# Designing a nanobody against a HypC-family hydrogenase chaperone

The target is a bacterial hydrogenase formation chaperone of the HypC/HybG/HupF family; the sequence shown may be one domain of it.

Target sequence: MCLGIPGKVLEIREQDALPMGKVEFGGIAKEVCLAYVPEAQVGDYVLVHVGFAISRIDEEEAREIFSYIEQIGQLGELEDAEPPLPEADAASLEAAP

Starting nanobody, numbered sequentially from its first residue: QVQLVESGGGSVQAGGSLRLSCAASGNILDLRIVGWFRQAPGKEREGVAALFIPIDRAYYADSVKGRFTVSLDNAKNTVYLQMNSLKPEDTALYYCAALDLDSESPNPSASDYDYWGQGTQVTVSA

Folding the sequences together gives this model.
């Protein structure tokens, strides 16, 4: 099960024809390809998987998913010291398969 | 393992049109992106158009938007680049490139594409 990591689109720009977004995940921003979600706009929340946004979600859905991820991370801390954090360098890229 | 072969390049006067073809040796539906790049002498290679295969959606650089169109012919396993209203600054060697559906590229750029064609020259005279 590869659940997307929710993030907020801060900026959108074109790079080599493709729509690229600067997406914020828990305070860290990373570049994400928006090609799956052409309707995405600045301020939208998106689910990100393997460096691609896969769907647009609203803020309430984003909060629910973040809360769930935090709960899983807390359970993972009881079982494993390496939590699945939505960190831009490690968590968002490693959340990619 | 996928081979890409471009064709359709040539010389044309400004305002003219050309249609480039990118024929793939494998099943094109197993690709994530088929992109068109170009490189003029002394310049860096730049992507100008891309077909995002999973949703059959085309994207374009601002410099060609409204003039270039990408399409897919599944029966011929070929992606086309229709170039209209050509300008002298469109003169370049045009490449077809493809990214595997399974690629783990977090930010696809020219260096991340898995397969490249040999290129086809497009020359637009004033």
């Amino acid at each position: 099960m590869c659940l997307g990591i929710p993030g907020k689109v801060l900026e959108i720009r074109e790079q080599d024809a493709l729509p690229m977004g600067k997406v914020e995940f828990g305070g860290i921003a990373k570049e994400v390809c928006l090609a799956y979600v052409p309707e995405a706009q600045v301020g939208d929340y998106v689910l990100v998987h393997v460096g691609f946004a896969i769907s647009r979600i609203d803020e309430e859905e984003a909060r629910e998913i973040f809360s769930y991820i935090e709960q899983i991370g807390q359970l993972g801390e009881l079982e494993d010291a390496e939590p699945p954090l939505p960190e831009a360098d490690a968590a968002s890229l490693e959340a990619a398969p | 393992q996928v081979q890409l072969v471009e064709s359709g390049g040539g010389s044309v006067q400004a305002g003219g049109s050309l249609r480039l073809s990118c024929a793939a040796s494998g099943n094109i539906l197993d690709l994530r992106i088929v992109g068109w790049f170009r490189q003029a002498p002394g310049k860096e290679r730049e992507g100008v158009a891309a077909l995002f295969i999973p949703i059959d959606r085309a994207y374009y650089a601002d410099s060609v938007k409204g003039r270039f169109t990408v399409s897919l012919d599944n029966a011929k396993n070929t992606v086309y680049l229709q170039m209209n209203s050509l300008k002298p600054e469109d003169t370049a060697l045009y490449y077809c490139a493809a990214l595997d559906l399974d690629s783990e590229s977090p930010n696809p750029s020219a260096s991340d594409y898995d397969y490249w064609g040999q290129g086809t020259q497009v020359t637009v005279s004033a």

All structures and all effects on binding described here were computed by a structure prediction model; none was measured in a laboratory, and whether any of these designs really binds is unknown.

## CDR2 and CDR1 around A35, Y36 and F52

Round 1 tested Y59W, in the binder's CDR2. The modelled interface deteriorated badly, and the parent stayed as it was. In the parent, Y59 lay against the target's P19, A35 and P38, and its side chain hydrogen-bonded to the backbone of A35. With W59 the model no longer settled on a trustworthy placement, so no new contacts can be read. Tryptophan keeps an aromatic ring but is bulkier and lacks tyrosine's hydroxyl, and either difference may have mattered.

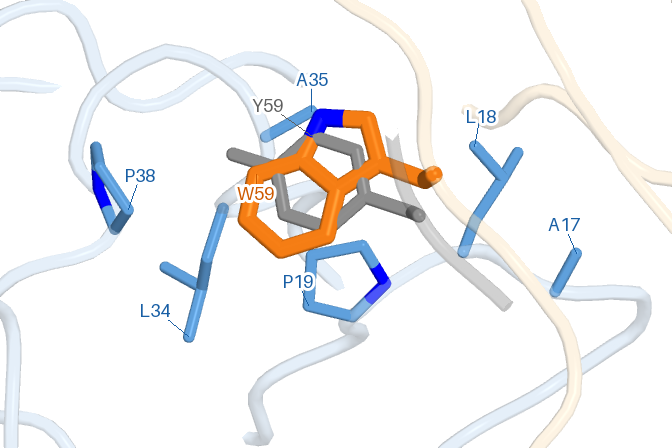
Y59W beside the target's P19, A35 and P38, with the old side chain in gray, the new one in orange and the target's residues in blue. In every panel, a dashed line is a polar contact in that particular model; only those that persist from model to model count as bonds in the text.

Round 2 moved to CDR1 with the mutation R32F. Again there was a severe predicted loss, and the parent was kept. R32 had rested against the target's F52. A phenylalanine might be expected to suit an aromatic neighbor, yet the model found no reliable pose for this variant. One possible reading is that this position prefers a polar side chain to a greasy one.

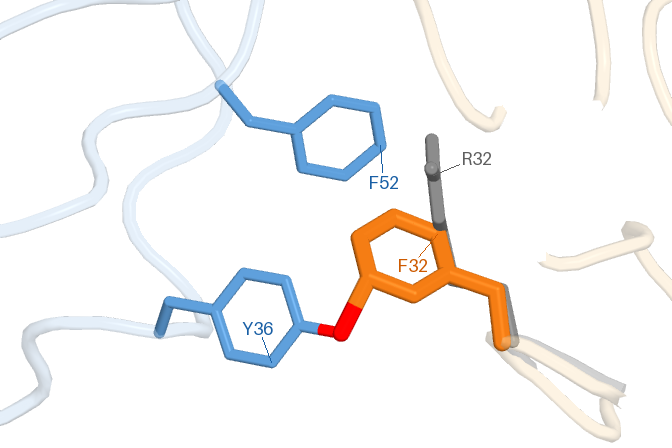
R32F near the target's Y36 and F52.

Round 3 returned to position 59 with Y59R. The modelled interface became far worse, and the parent was retained. The contacts being replaced were the same: packing on the target's P19, A35 and P38, plus the side chain's hydrogen bond to the backbone of A35. Arginine is long and can form hydrogen bonds, but it is charged and has no aromatic ring, which probably suits this largely nonpolar patch less well. The variant's own placement was too uncertain to interpret.

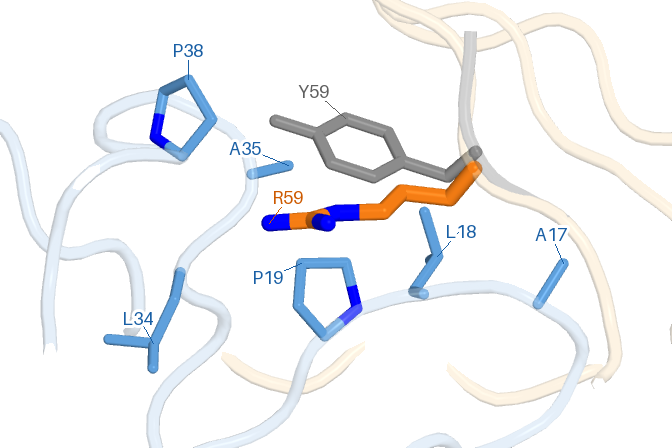
Y59R, laid onto the earlier design's pose, beside the target's P19, A35 and P38.

Round 4 tried F52Y, also in CDR2. This one weakened the modelled interface, though less drastically, and the parent stood. The binder's F52 had packed on the target's A35, Y36 and F52. Y52 still reached A35 and Y36 but lost the target's F52. Elsewhere, P54 let go of Y36 and Y59 let go of P38, while P108 picked up M20. The added hydroxyl may be unwelcome in such a hydrophobic spot.

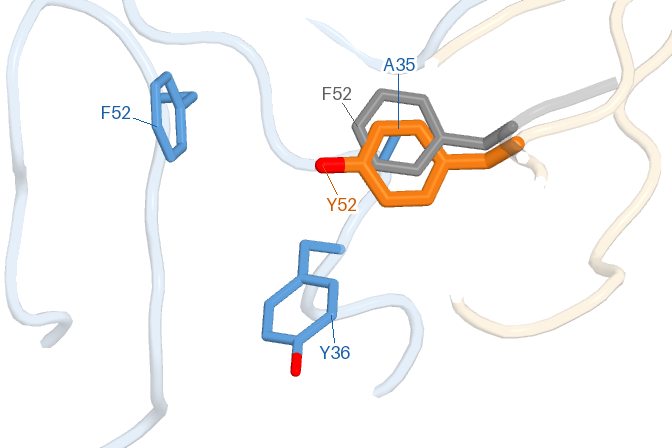
F52Y in the binder, near the target's A35, Y36 and F52.

## The CDR3 loop near M20, and CDR2 again

Round 5 introduced N107T in CDR3. The modelled interface was essentially unchanged, so the parent carried on. N107 had packed on the target's M20, whereas T107 only grazed M20 and E31. In exchange, the binder's P108 came to rest on M20 and its Y59 on L18. Both side chains at 107 are small and polar, and the neighboring contacts may have made up for what was lost.

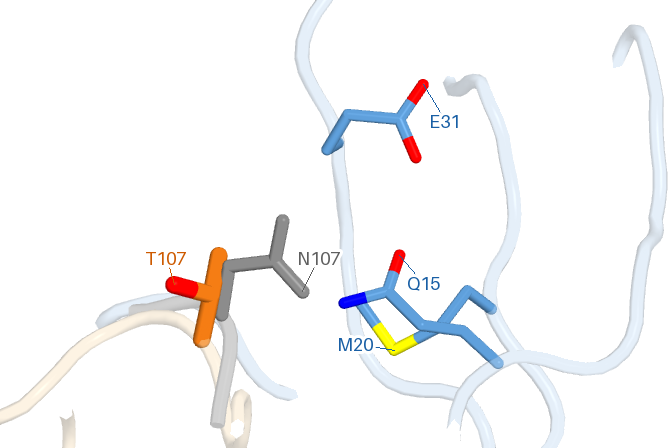
N107T near the target's M20 and E31.

Round 6 put a charge at the center of CDR2 with F52E. The prediction fell sharply, and the parent was kept. F52 had been sitting among the target's A35, Y36 and F52. Glutamate replaces a large aromatic ring with a negatively charged chain, a poor match for mostly hydrophobic surroundings. That is the likely reason, although the model gave no dependable pose from which to check it.

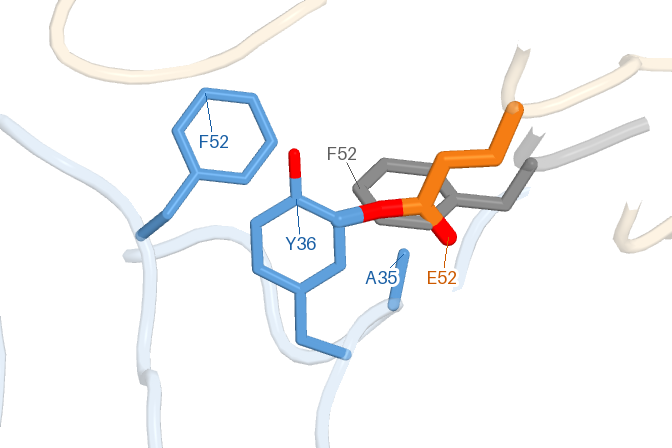
F52E in the binder, near the target's A35, Y36 and F52.

Round 7 tested Y59I. The outcome was a large predicted deterioration, leaving the parent in place. Isoleucine is hydrophobic, as the contacts with P19, A35 and P38 might seem to allow, but it has neither the ring nor the hydroxyl that Y59 used against the target. No confident arrangement emerged here either. Tryptophan, arginine and isoleucine each lack some part of what tyrosine offers, so the position appears to depend on the combination.

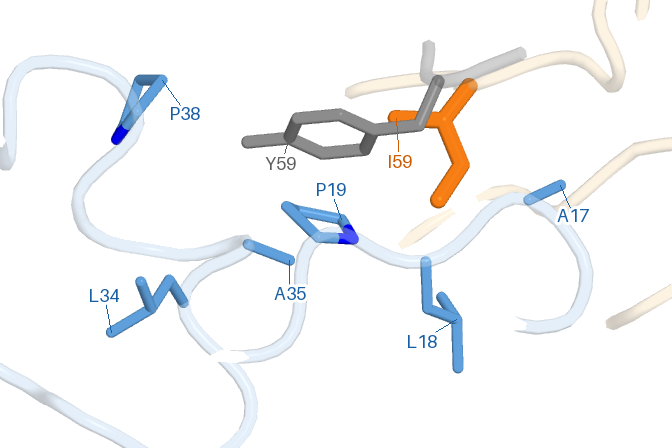
Y59I beside the target's P19, A35 and P38.

Round 8 went back to CDR3 with N107Y. The modelled interface worsened, and the parent was not replaced. The contacts alone would not have suggested this: N107 had touched the target's M20, and Y107 packed on both M20 and E31. More contact did not translate into a better prediction, and nothing in the listed contacts explains why.

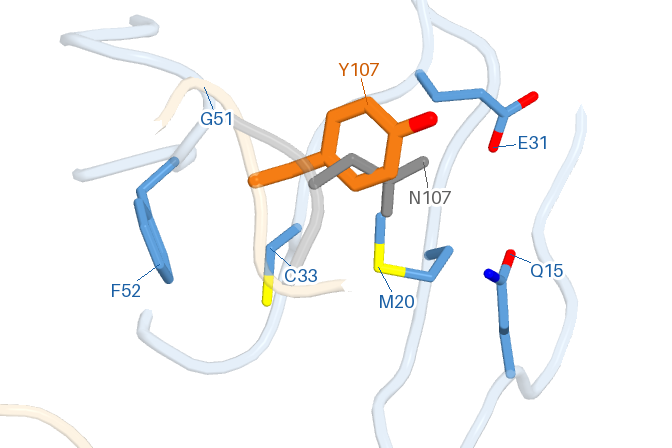
N107Y near the target's M20 and E31.

## CDR1 beside Y36, and the CDR3 edge at Q15 and D16

Round 9 made the charge-reversing mutation R32E in CDR1. The modelled interface neither improved nor deteriorated noticeably, and the parent remained. R32 had packed on the target's F52; E32 instead packed on Y36 and hydrogen-bonded to it. The binder's F52 gained L18 and its P106 gained the target's F52, while A50 lost L18, P54 lost Y36 and Y59 lost P38. The new hydrogen bond may have helped to balance those losses. Since glutamate was tolerated here and phenylalanine was not, a positive charge does not seem essential.

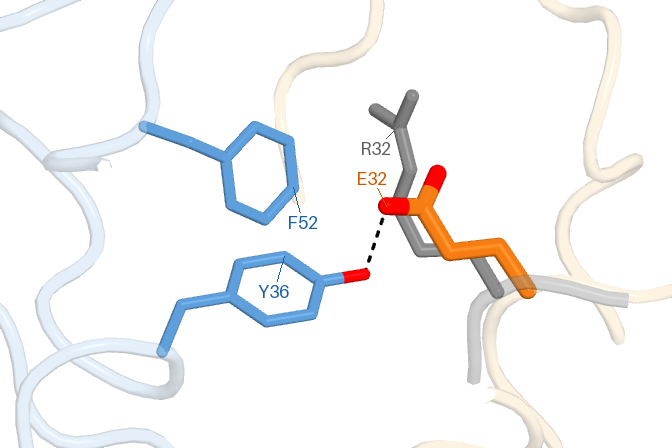
R32E near the target's Y36 and F52.

Round 10 tested S109T in CDR3. It made no real difference to the prediction, and the parent was kept. S109 only brushed the target's Q15 and D16, and T109 did the same. The two side chains are alike, small and hydroxyl-bearing, and the position sits at the margin of the interface, so a neutral result is unsurprising.

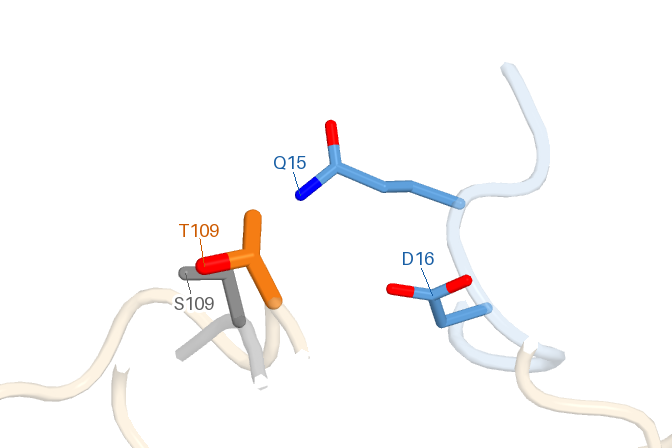
S109T near the target's Q15 and D16.

## Position 54 in CDR2

Round 11 introduced P54D. The modelled interface improved, and P54D was carried forward in the new parent. P54 had packed on the target's Y36. D54 kept that packing and added a hydrogen bond to the same residue, something proline's side chain cannot do. In the same model, the binder's R32 also hydrogen-bonded to Y36 and its F52 reached L18, while A50 lost L18 and Y59 lost P38. The extra polar contact with Y36 is a plausible source of the gain.

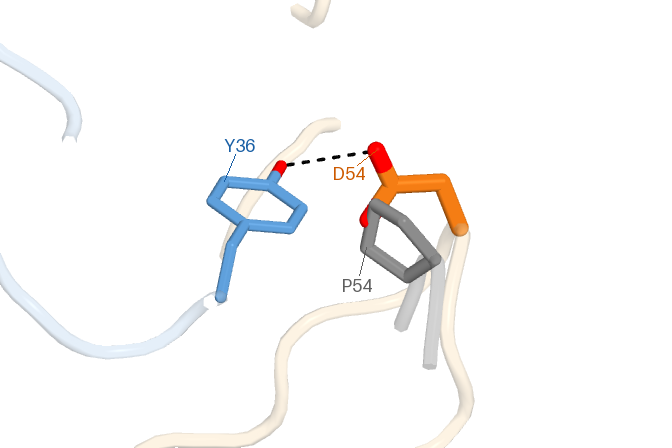
P54D beside the target's Y36.

## Position 106 in CDR3

Round 12 changed P106 to phenylalanine, P106F, on the parent that now held D54. The modelled interface improved once more, and the double mutant became the parent. P106 had merely skimmed the target's V50 and G51; F106 packed on L18 and F52. Around it, the binder's I33 also met the target's F52, S111 hydrogen-bonded to D16, and P108 moved from L18 and F52 to M20. A large aromatic side chain probably gives these hydrophobic target residues more to rest against than the proline did.

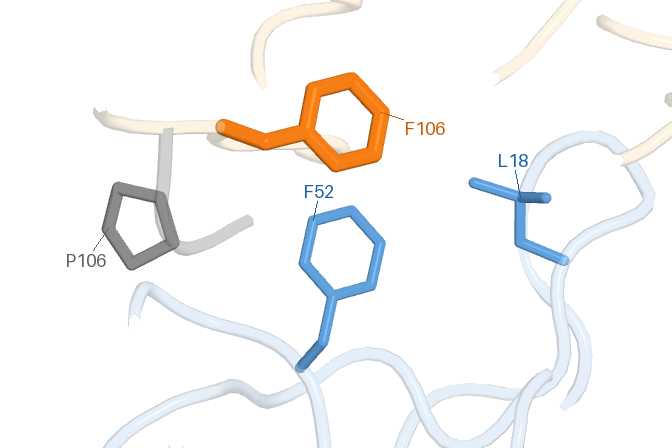
P106F near the target's L18 and F52, with the old binder laid onto the new pose.

Round 13 tested F106Y at the same position. The prediction held level, and F106 was retained. Y106 packed on L18 and F52 just as F106 had. Because the two differ only by a hydroxyl, the result suggests that the aromatic ring matters here and that the added polarity neither helps nor harms.

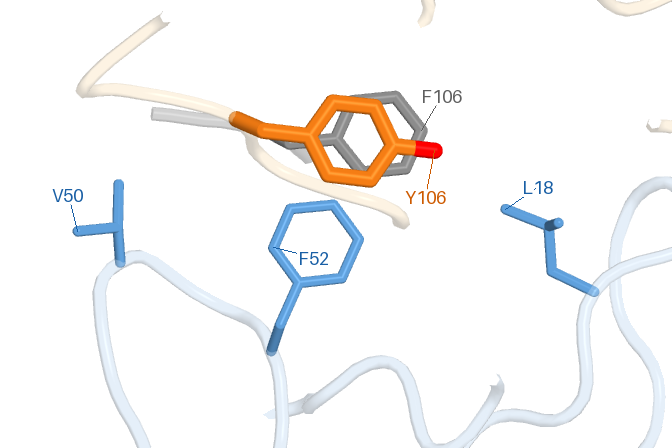
F106Y near the target's L18 and F52.

## CDR2 at positions 55 and 52, and the CDR3 edge

Round 14 tried I55L in CDR2. The modelled interface stayed about where it was, and the parent was unchanged. Both I55 and L55 packed on the target's Y36. Elsewhere, the binder's P108 gained V32 and S109 gained E31, while R57 lost P38. Isoleucine and leucine are similar in size and equally hydrophobic, which fits the flat result.

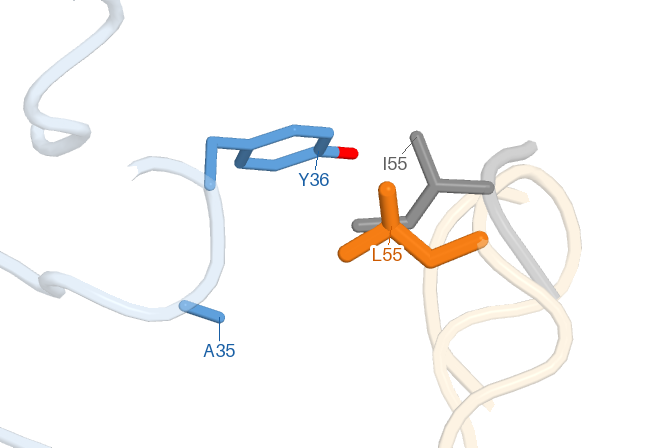
I55L near the target's A35 and Y36.

Round 15 repeated F52E, this time in the improved parent. It was again heavily damaging in the prediction, and F52 was kept. In this parent, the binder's F52 packed on the target's L18, A35, Y36 and F52. E52 kept A35 and Y36 but lost L18 and F52, although the binder's A50 did pick up L18. Here the pose could be read, and it supports the earlier inference that a charged side chain is a poor replacement for an aromatic one at this point.

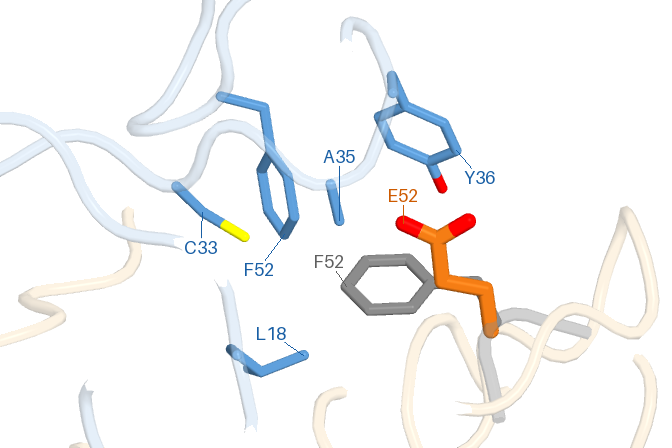
F52E in the improved parent, near the target's L18, A35, Y36 and F52.

Round 16 tested S109L in CDR3. The modelled interface was about the same, and the parent stayed. S109 had only skimmed Q15, while L109 packed on the target's E31. A hydrophobic side chain against a charged residue is not an obviously favorable pairing, which may be why the added contact brought no gain.

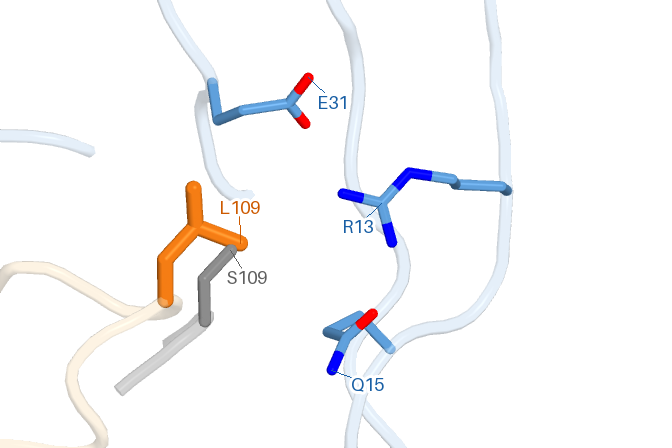
S109L near the target's Q15 and E31.

## The best design

The best design was the parent from round 12, which carries P54D and P106F. Its modelled interface was far better than that of the starting nanobody, though the model's confidence in it was only moderate.

Final design: QVQLVESGGGSVQAGGSLRLSCAASGNILDLRIVGWFRQAPGKEREGVAALFIDIDRAYYADSVKGRFTVSLDNAKNTVYLQMNSLKPEDTALYYCAALDLDSESFNPSASDYDYWGQGTQVTVSA

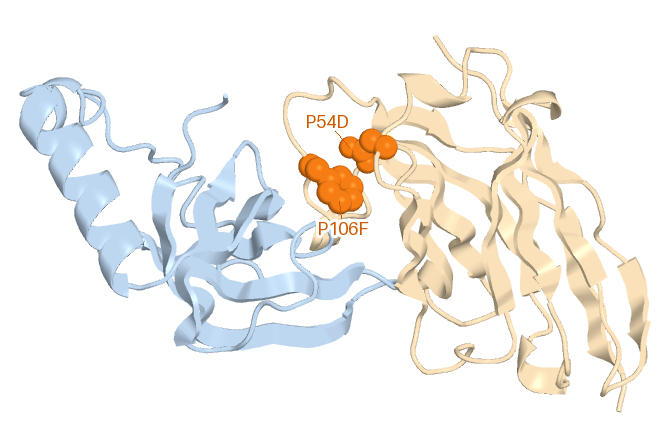
The whole final complex, with the target in pale blue, the binder in pale orange and the changed side chains, D54 and F106, as orange spheres.

## What this target wants from a binder

The predictions favor a hydrophobic core built on the target's L18, A35, Y36 and F52, with polar contacts around it. At binder position 52 they favor phenylalanine: tyrosine was worse, and glutamate was far worse in both parents. At position 59 they favor tyrosine itself, since tryptophan, arginine and isoleucine all failed badly.

At position 106 an aromatic side chain is preferred, with phenylalanine and tyrosine about equal and proline weaker. At position 54, aspartate beat proline, probably through its hydrogen bond to Y36, but no other side chain was tried there. Position 32 accepted arginine or glutamate but not phenylalanine, which points to a polar side chain; glutamate was tested only before D54 and F106 were in place.

Other positions were more forgiving. Isoleucine and leucine were interchangeable at 55, as were serine, threonine and leucine at 109. At 107, asparagine and threonine were equivalent, but tyrosine was worse for reasons the contacts do not show.

The predictions therefore advise against putting a charge at 52, replacing Y59, or placing a greasy aromatic at 32. They also caution against treating added contact as a gain in itself, as N107Y and S109L show. One open question is the binder's D62, which sits close to the target's E14 with the same negative charge and was never varied.